An arginine stands out from one strand of our target, offering a long side chain tipped with a positive charge. The target is a DUF4440 domain-containing protein from Rhizobium, and we are comparing variants of a 94-residue minibinder against it.

Here is the target: MDVSQHELEEIRLLEQKLHLPEIRQSPAIVAELLAEGFVEFGSSGTVYDDRDELIAGLAAEKSEEAAPPIISRDYAFRPISPDAVLVTYRSIRQAGENGQERHTLRSSIWQRFDGRWQMIFHQGTLTTPQD

And here is the starting binder: GRRRLSGAEASAEVRRLIPRLLRFATNKYLFNRFVENVKDFFVAQGNEEGRELAGEVKERYPDSPAEFARALFRLVPADVLARVFRRALRLTVN

The two are predicted to dock like this:
């Protein structure tokens, strides 16, 4: 059976959940959403390949200042197999107090492990608002 | 937009932000993400020289946020650096 529309909506909500500061600061929740072998390519070419160190680092910091929320749109889903989906989208976050926007094209691969979806890969690519 | 900060006010803001960076010394992934955000904000402002400097300084001080910040403070105008660091901190820890 192919990935259903309900499952694609679940994956969209899980992706957006990882954008939330309170979720990012919860090691238990992040560990449920990121696979053991999770890898991220950062927008400047840095490879982040230690999931546990990332989780620990996020848990060790408390923000004194609220980050601007991430707006995400233009989601596309491409099932690769019954248990794997490529997700692509655009994220937008304010870059400054004068309304400047930072646009990033993002891709994630979600894979089903033992009945639950986890992210195995993420990449962000900085772009301009017209793209 | 143009800020009304004097050179002295901008320098004080950078010095106030540096202690917030020290927490990254114990988590290299957060430090790497902070530097990535710094580079991205330089790019977003069309400041390729700033992006290049941040990369070079990171290579020189890969594990020391304090030395990274001090080196950039000597190389980048204080008002520019204060804005970039503030924005990058907001994205890195939230």
């Amino acid at each position: 059976m192919d990935v259903s529309q309900h499952e694609l909506e679940e994956i969209r909500l899980l992706e957006q959940k990882l954008h939330l500061p309170e979720i990012r600061q919860s090691p238990a929740i992040v560990a449920e959403l990121l696979a053991e072998g999770f890898v991220e390519f950062g927008s400047s070419g840095t490879v982040y390949d230690d999931r546990d160190e990332l989780i620990a680092g996020l848990a060790a910091e408390k923000s004194e200042e609220a980050a601007p929320p991430i707006i995400s749109r233009d989601y596309a889903f491409r099932p690769i197999s019954p248990d794997a989906v490529l997700v692509t989208y655009r994220s937008i976050r304010q870059a400054g107090e004068n309304g400047q926007e930072r646009h990033t094209l993002r891709s994630s691969i979600w894979q089903r492990f033992d009945g639950r979806w986890q992210m195995i890969f993420h990449q962000g690519t900085l772009t301009t608002p017209q793209d | 937009g143009r800020r009304r900060l004097s050179g002295a006010e901008a320098s004080a803001e950078v010095r106030r932000l540096i202690p917030r960076l020290l927490r990254f010394a114990t988590n290299k992934y957060l430090f790497n993400r902070f530097v990535e955000n710094v580079k991205d904000f330089f790019v977003a402002q069309g400041n390729e020289e700033g992006r290049e400097l941040a990369g070079e300084v990171k290579e020189r001080y890969p594990d020391s946020p304090a030395e990274f910040a001090r080196a950039l403070f000597r190389l980048v105008p204080a008002d520019v650096l204060a804005r970039v660091f503030r924005r990058a901190l907001r994205l890195t820890v939230n």

Every structure and binding effect we discuss, however believable, is predicted rather than measured. Substitutions are always in the binder, and each step builds on the best design so far.

## Step 1: positions 28, 29 and 36

We begin in helix 2, with asparagine in place of Lys28, histidine in place of Tyr29 and isoleucine in place of Glu36. The start has no reliable placement, so the old contacts are unknown. The variant is inferior by the score. It cannot be placed reliably either, leaving no contacts to explain why.

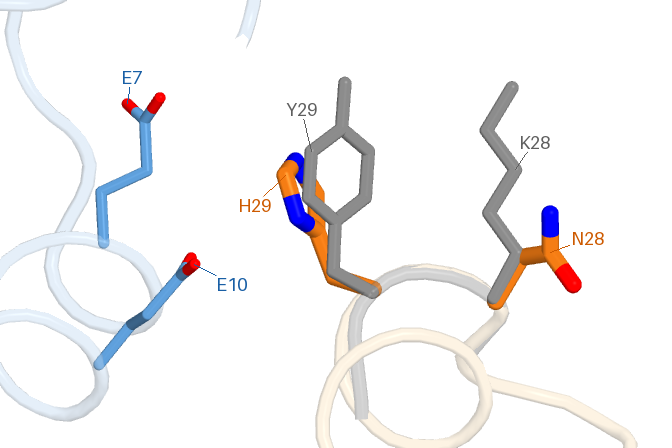
Histidine in place of Tyr29 and asparagine in place of Lys28 near target Glu7 and Glu10, with the old binder laid onto the new pose, old side chains gray, new ones orange and target residues blue. These views use one predicted model apiece and draw its polar contacts as dashes; the text counts only contacts that most of the models share.

## Step 2: positions 41 and 93

Again from the unplaced start, take glutamate in place of Phe41 in helix 2 and serine in place of Val93 in the tail. The pair is expected to help greatly, and we keep both. Glu41 forms a salt bridge with target Arg102, our opening arginine, while Ser93 meets target Ser63 and hydrogen-bonds to the Ala67 backbone. Polar side chains probably suit these polar partners.

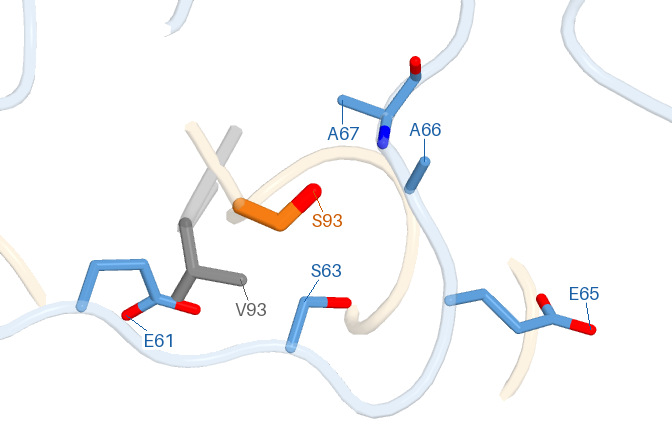
Serine in place of Val93, near target Ser63 and Ala67.

## Step 3: positions 20, 27 and 28

Next come tyrosine in place of Arg20, leucine in place of Asn27 and asparagine in place of Lys28. Arg20 has no lasting partner; the other two hydrogen-bond to target Glu53. By the score, this is far inferior. No dependable pose remains, perhaps because the hold on Glu53 is disturbed.

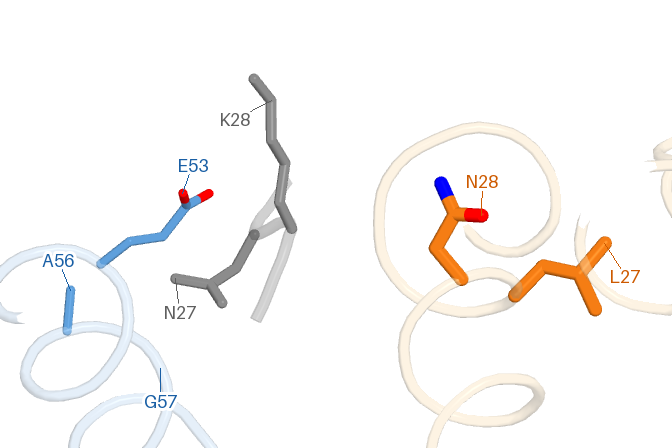
Leucine in place of Asn27 and asparagine in place of Lys28, laid onto the earlier pose near target Glu53.

## Step 4: position 41

What about phenylalanine in place of Glu41, the partner of target Arg102? This reversal is expected to hurt badly. The pose becomes uncertain even with Ser93 present, suggesting that the charge pair anchors this version of the binder.

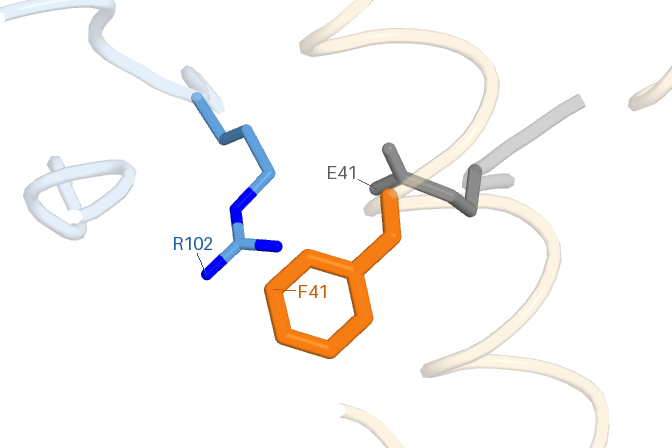
Phenylalanine in place of Glu41, beside target Arg102.

## Step 5: positions 33, 87 and 94

Now try tryptophan in place of Arg33, glutamine in place of Arg87 and methionine in place of Asn94. Arg33 pairs with target Glu40 and lies against Tyr48, Arg87 grazes a target loop, and Asn94 contacts target Gln25, Leu58 and Glu61. The trio is far inferior by the score. It has no trustworthy placement; losing the Glu40 salt bridge is one possible cause.

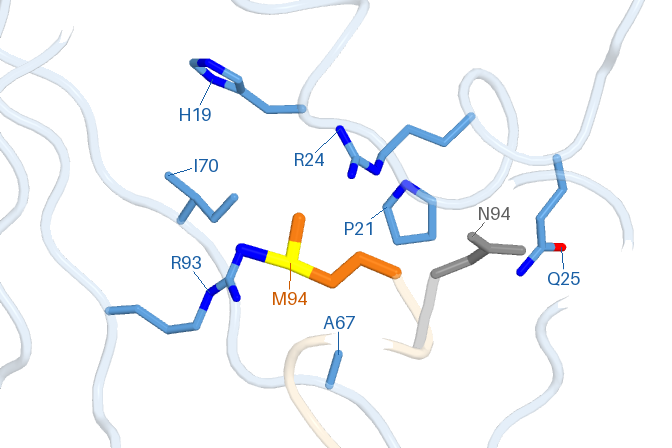
Methionine in place of Asn94, near target Arg24, Gln25 and Ala67.

## Step 6: positions 36 and 93

Consider aspartate in place of Glu36 and glycine in place of Ser93. Glu36 hydrogen-bonds to target Ser43, Ser44 and Tyr48; Ser93 touches target Ser63 and Ala67. These substitutions are expected to hurt considerably. Asp36 retains only the Tyr48 hydrogen bond, and Gly93 just brushes target Glu61. Aspartate may be too short for the serine loop, though glycine could share the blame.

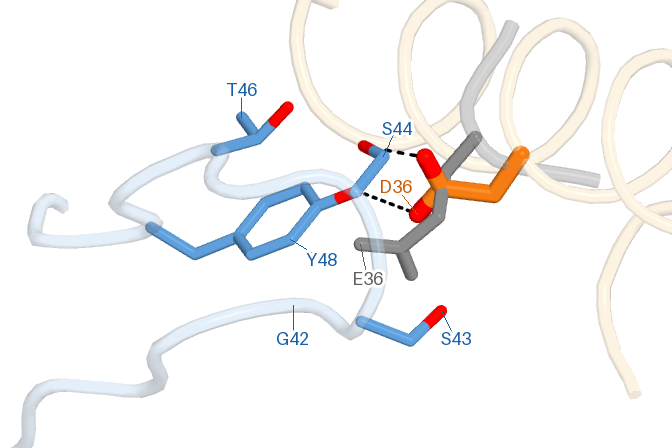
Aspartate in place of Glu36, near target Ser43, Ser44 and Tyr48.

## Step 7: position 87

In helix 5 we put alanine in place of Arg87, which skims target Ala95, Gly96, Glu97 and Gln100. The result is far superior by the score, so alanine stays. It only grazes target Ala95, while binder Asn27 gains a hydrogen bond to target Glu53. Shedding bulk may let the binder settle, but the contacts hardly explain so large an effect.

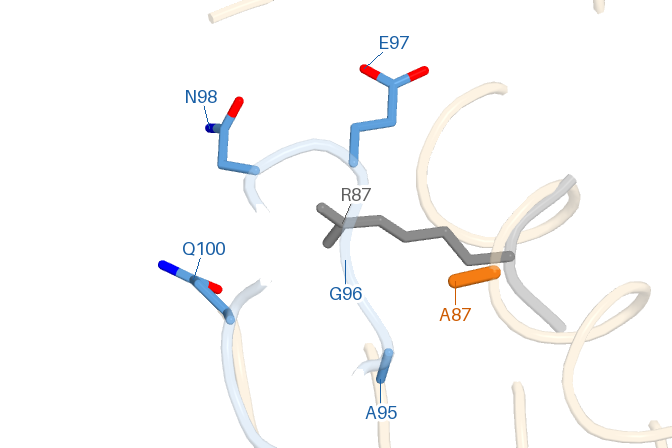
Alanine in place of Arg87, near target Ala95, Gly96 and Glu97.

## Step 8: positions 41, 74 and 93

Here we have leucine in place of Glu41, glutamate in place of Arg74 and glycine in place of Ser93. Glu41 pairs with target Arg102, Ser93 rests on target Ser63, and Arg74 in helix 4 has no regular partner. The combination is expected to hurt. Leu41 meets target Ala95, Glu74 stays unengaged, and Gly93 makes only glancing contact. Binder Asp40 takes over the Arg102 salt bridge, apparently without making up the losses.

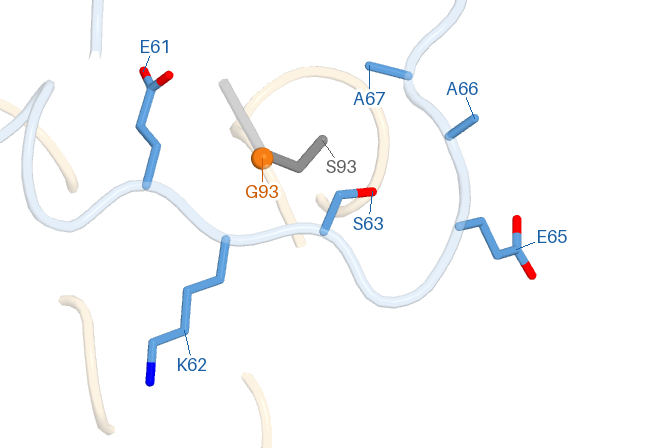
Glycine in place of Ser93, near target Glu61, Lys62 and Ser63.

## Step 9: positions 27, 33 and 91

Take leucine in place of Asn27, methionine in place of Arg33 and phenylalanine in place of Leu91. On the target, the first touches Glu53, the second Glu40 and Tyr48, and the third Pro68 and Arg93. This design is far inferior by the score. Its placement is unresolved, plausibly because nonpolar side chains cannot replace the bonds to those two glutamates.

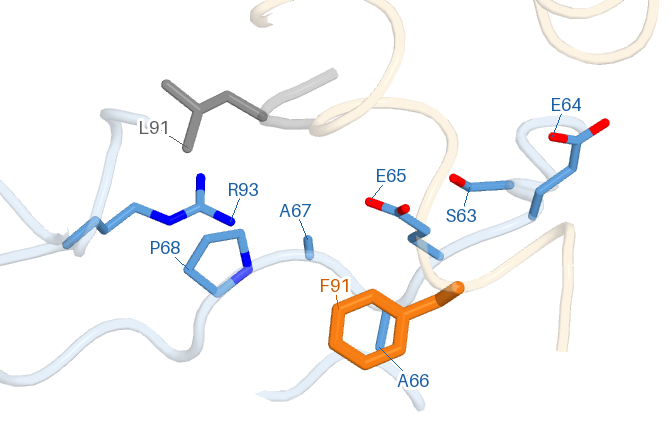
Phenylalanine in place of Leu91, laid onto the earlier pose near target Pro68 and Arg93.

## Step 10: position 41

With Ala87 now present, we revisit phenylalanine in place of Glu41, which still pairs with target Arg102. It is expected to hurt severely. Phe41 leans on target Ala95, and binder Asp40 picks up Arg102. That neighbouring acid seems an inadequate stand-in here.

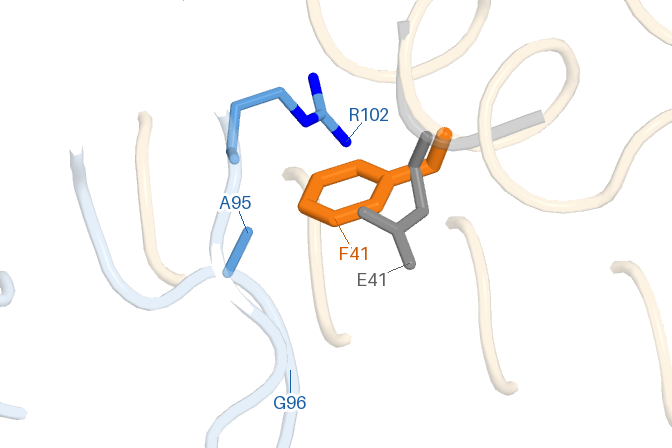
Phenylalanine in place of Glu41, near target Ala95 and Arg102.

## Step 11: positions 32 and 40

Staying in helix 2, we try glutamate in place of Asn32 and phenylalanine in place of Asp40. Asn32 contacts target Tyr48; Asp40 hydrogen-bonds to target Ser43 and touches Leu126. By the score, the pair is greatly inferior. Glu32 meets target Thr46, Phe40 meets target Ala95 and Arg102, and binder Arg33 loses its salt bridge. Although contacts appear elsewhere, the helix may have shifted unfavorably.

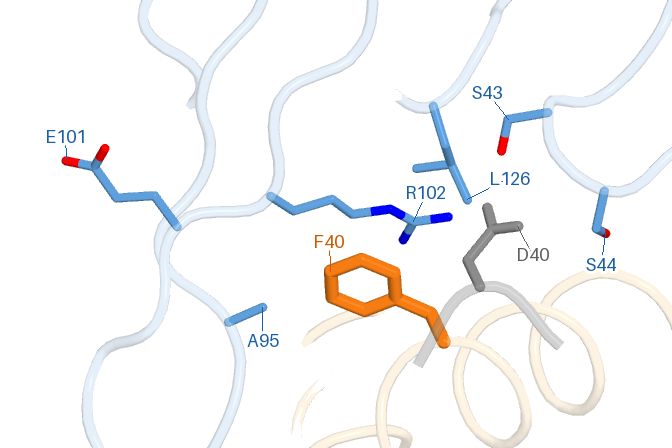
Phenylalanine in place of Asp40, near target Ser43, Arg102 and Leu126.

## Step 12: positions 27, 29 and 91

Now come histidine in place of Asn27, valine in place of Tyr29 and glutamine in place of Leu91. Asn27 bonds to target Glu53, Tyr29 covers target Tyr48, Glu53, Leu54 and Leu58, and Leu91 sits against target Pro68 and Arg93. Together they are expected to hurt a great deal. No convincing pose emerges, possibly because two packing patches are weakened at once.

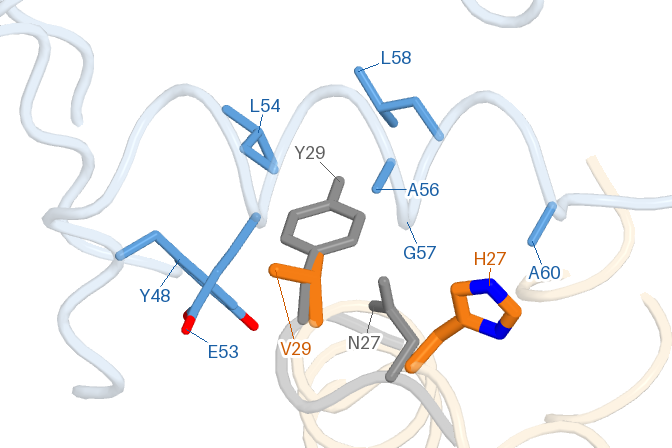
Valine in place of Tyr29 and histidine in place of Asn27, near target Tyr48, Glu53 and Leu54.

## Step 13: positions 40 and 86

Suppose we put serine in place of Asp40 and aspartate in place of Arg86. Asp40 contacts target Ser43 and Leu126, and Arg86 pairs with target Glu97. That proves far inferior by the score. Ser40 hydrogen-bonds to target Arg102, but Asp86 finds no stable partner, and binder Asn27 releases target Glu53. Repulsion between Asp86 and target Glu97 may contribute.

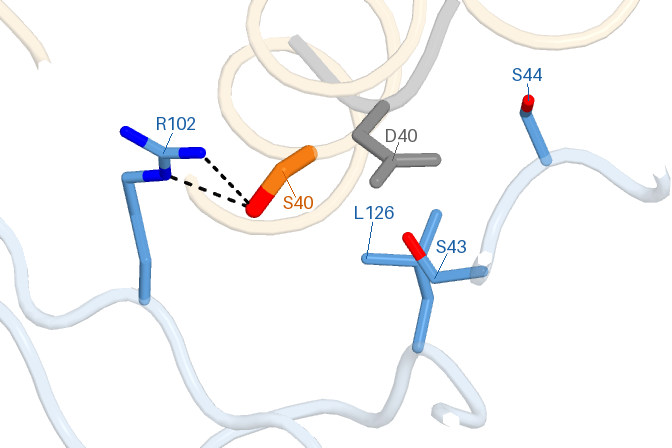
Serine in place of Asp40, near target Ser43 and Arg102.

## Step 14: positions 30, 44 and 93

Next are alanine in place of Leu30, isoleucine in place of Ala44 and glycine in place of Ser93. Leu30 touches target Gly57 and Glu61, Ala44 has no consistent contact, and Ser93 meets target Ser63. The set is expected to help, and we carry all three forward.

Ala30 keeps the same partners, Ile44 reaches target Arg102 and Leu126, and the Gly93 backbone hydrogen-bonds to target Gln25 and Glu61. Helix 1 gains contacts too, though some around target Glu53 are lost. Added nonpolar packing and a more flexible tail may cooperate. Glycine also appears in two losing variants, and no substitution here can claim the credit alone.

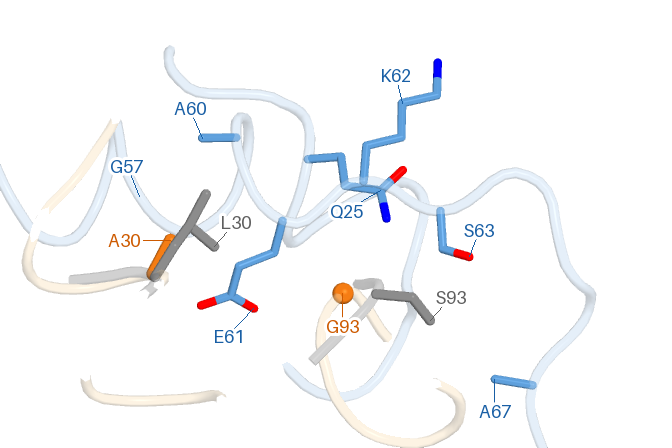
Glycine in place of Ser93 and alanine in place of Leu30, near target Gln25, Gly57 and Glu61.

## Step 15: position 41

In this background, Glu41 still forms its salt bridge with target Arg102. What does phenylalanine in place of Glu41 do? The design is about level by the score, and we retain glutamate. Phe41 again touches target Ala95, while binder Asp40 rests against Arg102. Perhaps the broader interface, including Ile44, makes the salt bridge less necessary.

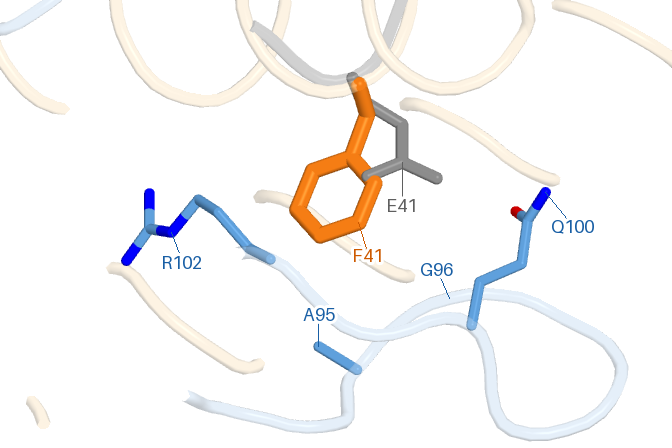
Phenylalanine in place of Glu41, near target Ala95, Gln100 and Arg102.

## Step 16: positions 27, 91 and 94

We turn to serine in place of Asn27, phenylalanine in place of Leu91 and serine in place of Asn94. Asn27 bonds to target Glu53, while Leu91 and Asn94 both make backbone hydrogen bonds to target Arg93. This is expected to hurt substantially. Phe91 preserves the packing against target Arg93, Ala95 and Arg102, but both serines scarcely reach the target. All those hydrogen bonds disappear, a likely reason for the drop.

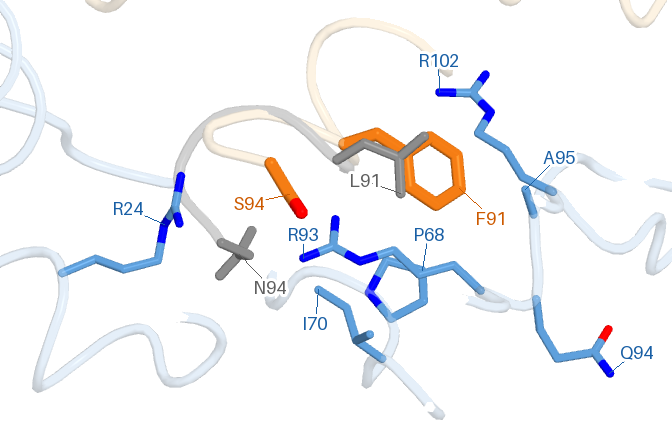
Phenylalanine in place of Leu91 and serine in place of Asn94, near target Arg93, Ala95 and Arg102.

## Step 17: position 33

Now look at methionine in place of Arg33 by itself. The arginine bridges target Glu40 and Glu61 and lies against Tyr48, but it also sits near the positive charge of target Arg24. Methionine is inferior by the score. It keeps only a backbone hydrogen bond to Tyr48, suggesting that the salt bridges and packing outweigh the nearby repulsion.

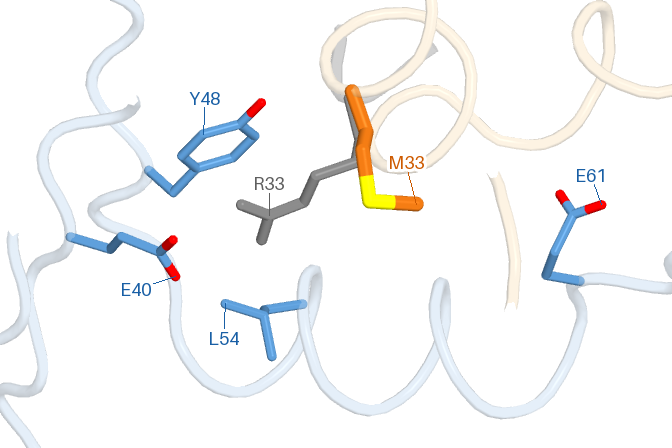
Methionine in place of Arg33, near target Glu40, Tyr48 and Glu61.

## Step 18: positions 23 and 29

Here are isoleucine in place of Arg23 and methionine in place of Tyr29. Arg23 hydrogen-bonds to the target backbone at Glu61 and Lys62; Tyr29 combines packing with hydrogen bonds to target Asp49 and Asp50. The pair is expected to hurt sharply. Ile23 loses steady contact, while Met29 still lies against target Tyr48, Glu53 and Leu54. Packing alone probably cannot replace the polar bonds.

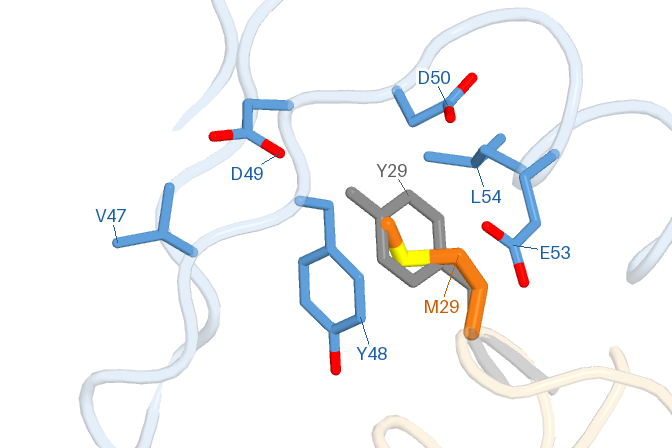
Methionine in place of Tyr29, near target Tyr48, Asp49 and Asp50.

## What the predictions favor

The best design overall comes from step 14 and is far superior to the start by the score. It carries Ala30, Glu41, Ile44, Ala87 and Gly93.

Its sequence is: GRRRLSGAEASAEVRRLIPRLLRFATNKYAFNRFVENVKDEFVIQGNEEGRELAGEVKERYPDSPAEFARALFRLVPADVLARVFRAALRLTGN

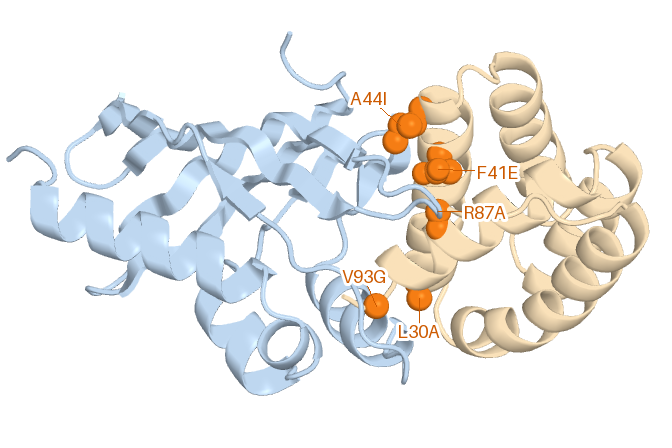
The whole final complex, with the target pale blue, the binder pale orange and side chains that differ from the start as orange spheres.

So what does this target want? Single substitutions give the clearest lessons. The predictions favor arginine at binder position 33, between target Glu40 and Glu61, and a small alanine over arginine at 87, beside target Ala95. They favor glutamate at 41, facing target Arg102, although phenylalanine does about as well once Ala30, Ile44 and Gly93 are present.

Grouped substitutions give more tentative advice. They favor Asn27 for hydrogen bonds to target Glu53, and Tyr29 for both packing and polar bonds around target Tyr48 and Asp49. Binder Glu36 and Asp40 suit the target's serine loop, Arg23 reaches the target backbone near Lys62, and Arg86 complements target Glu97. Ile44 and Leu91 supply aliphatic packing around target Arg102, while the binder's tail offers backbone hydrogen bonds.

The predictions generally argue against shortening those polar side chains, reversing their charge or trading them for hydrophobic ones. They favor a binder that keeps its polar network and adds nonpolar packing alongside it.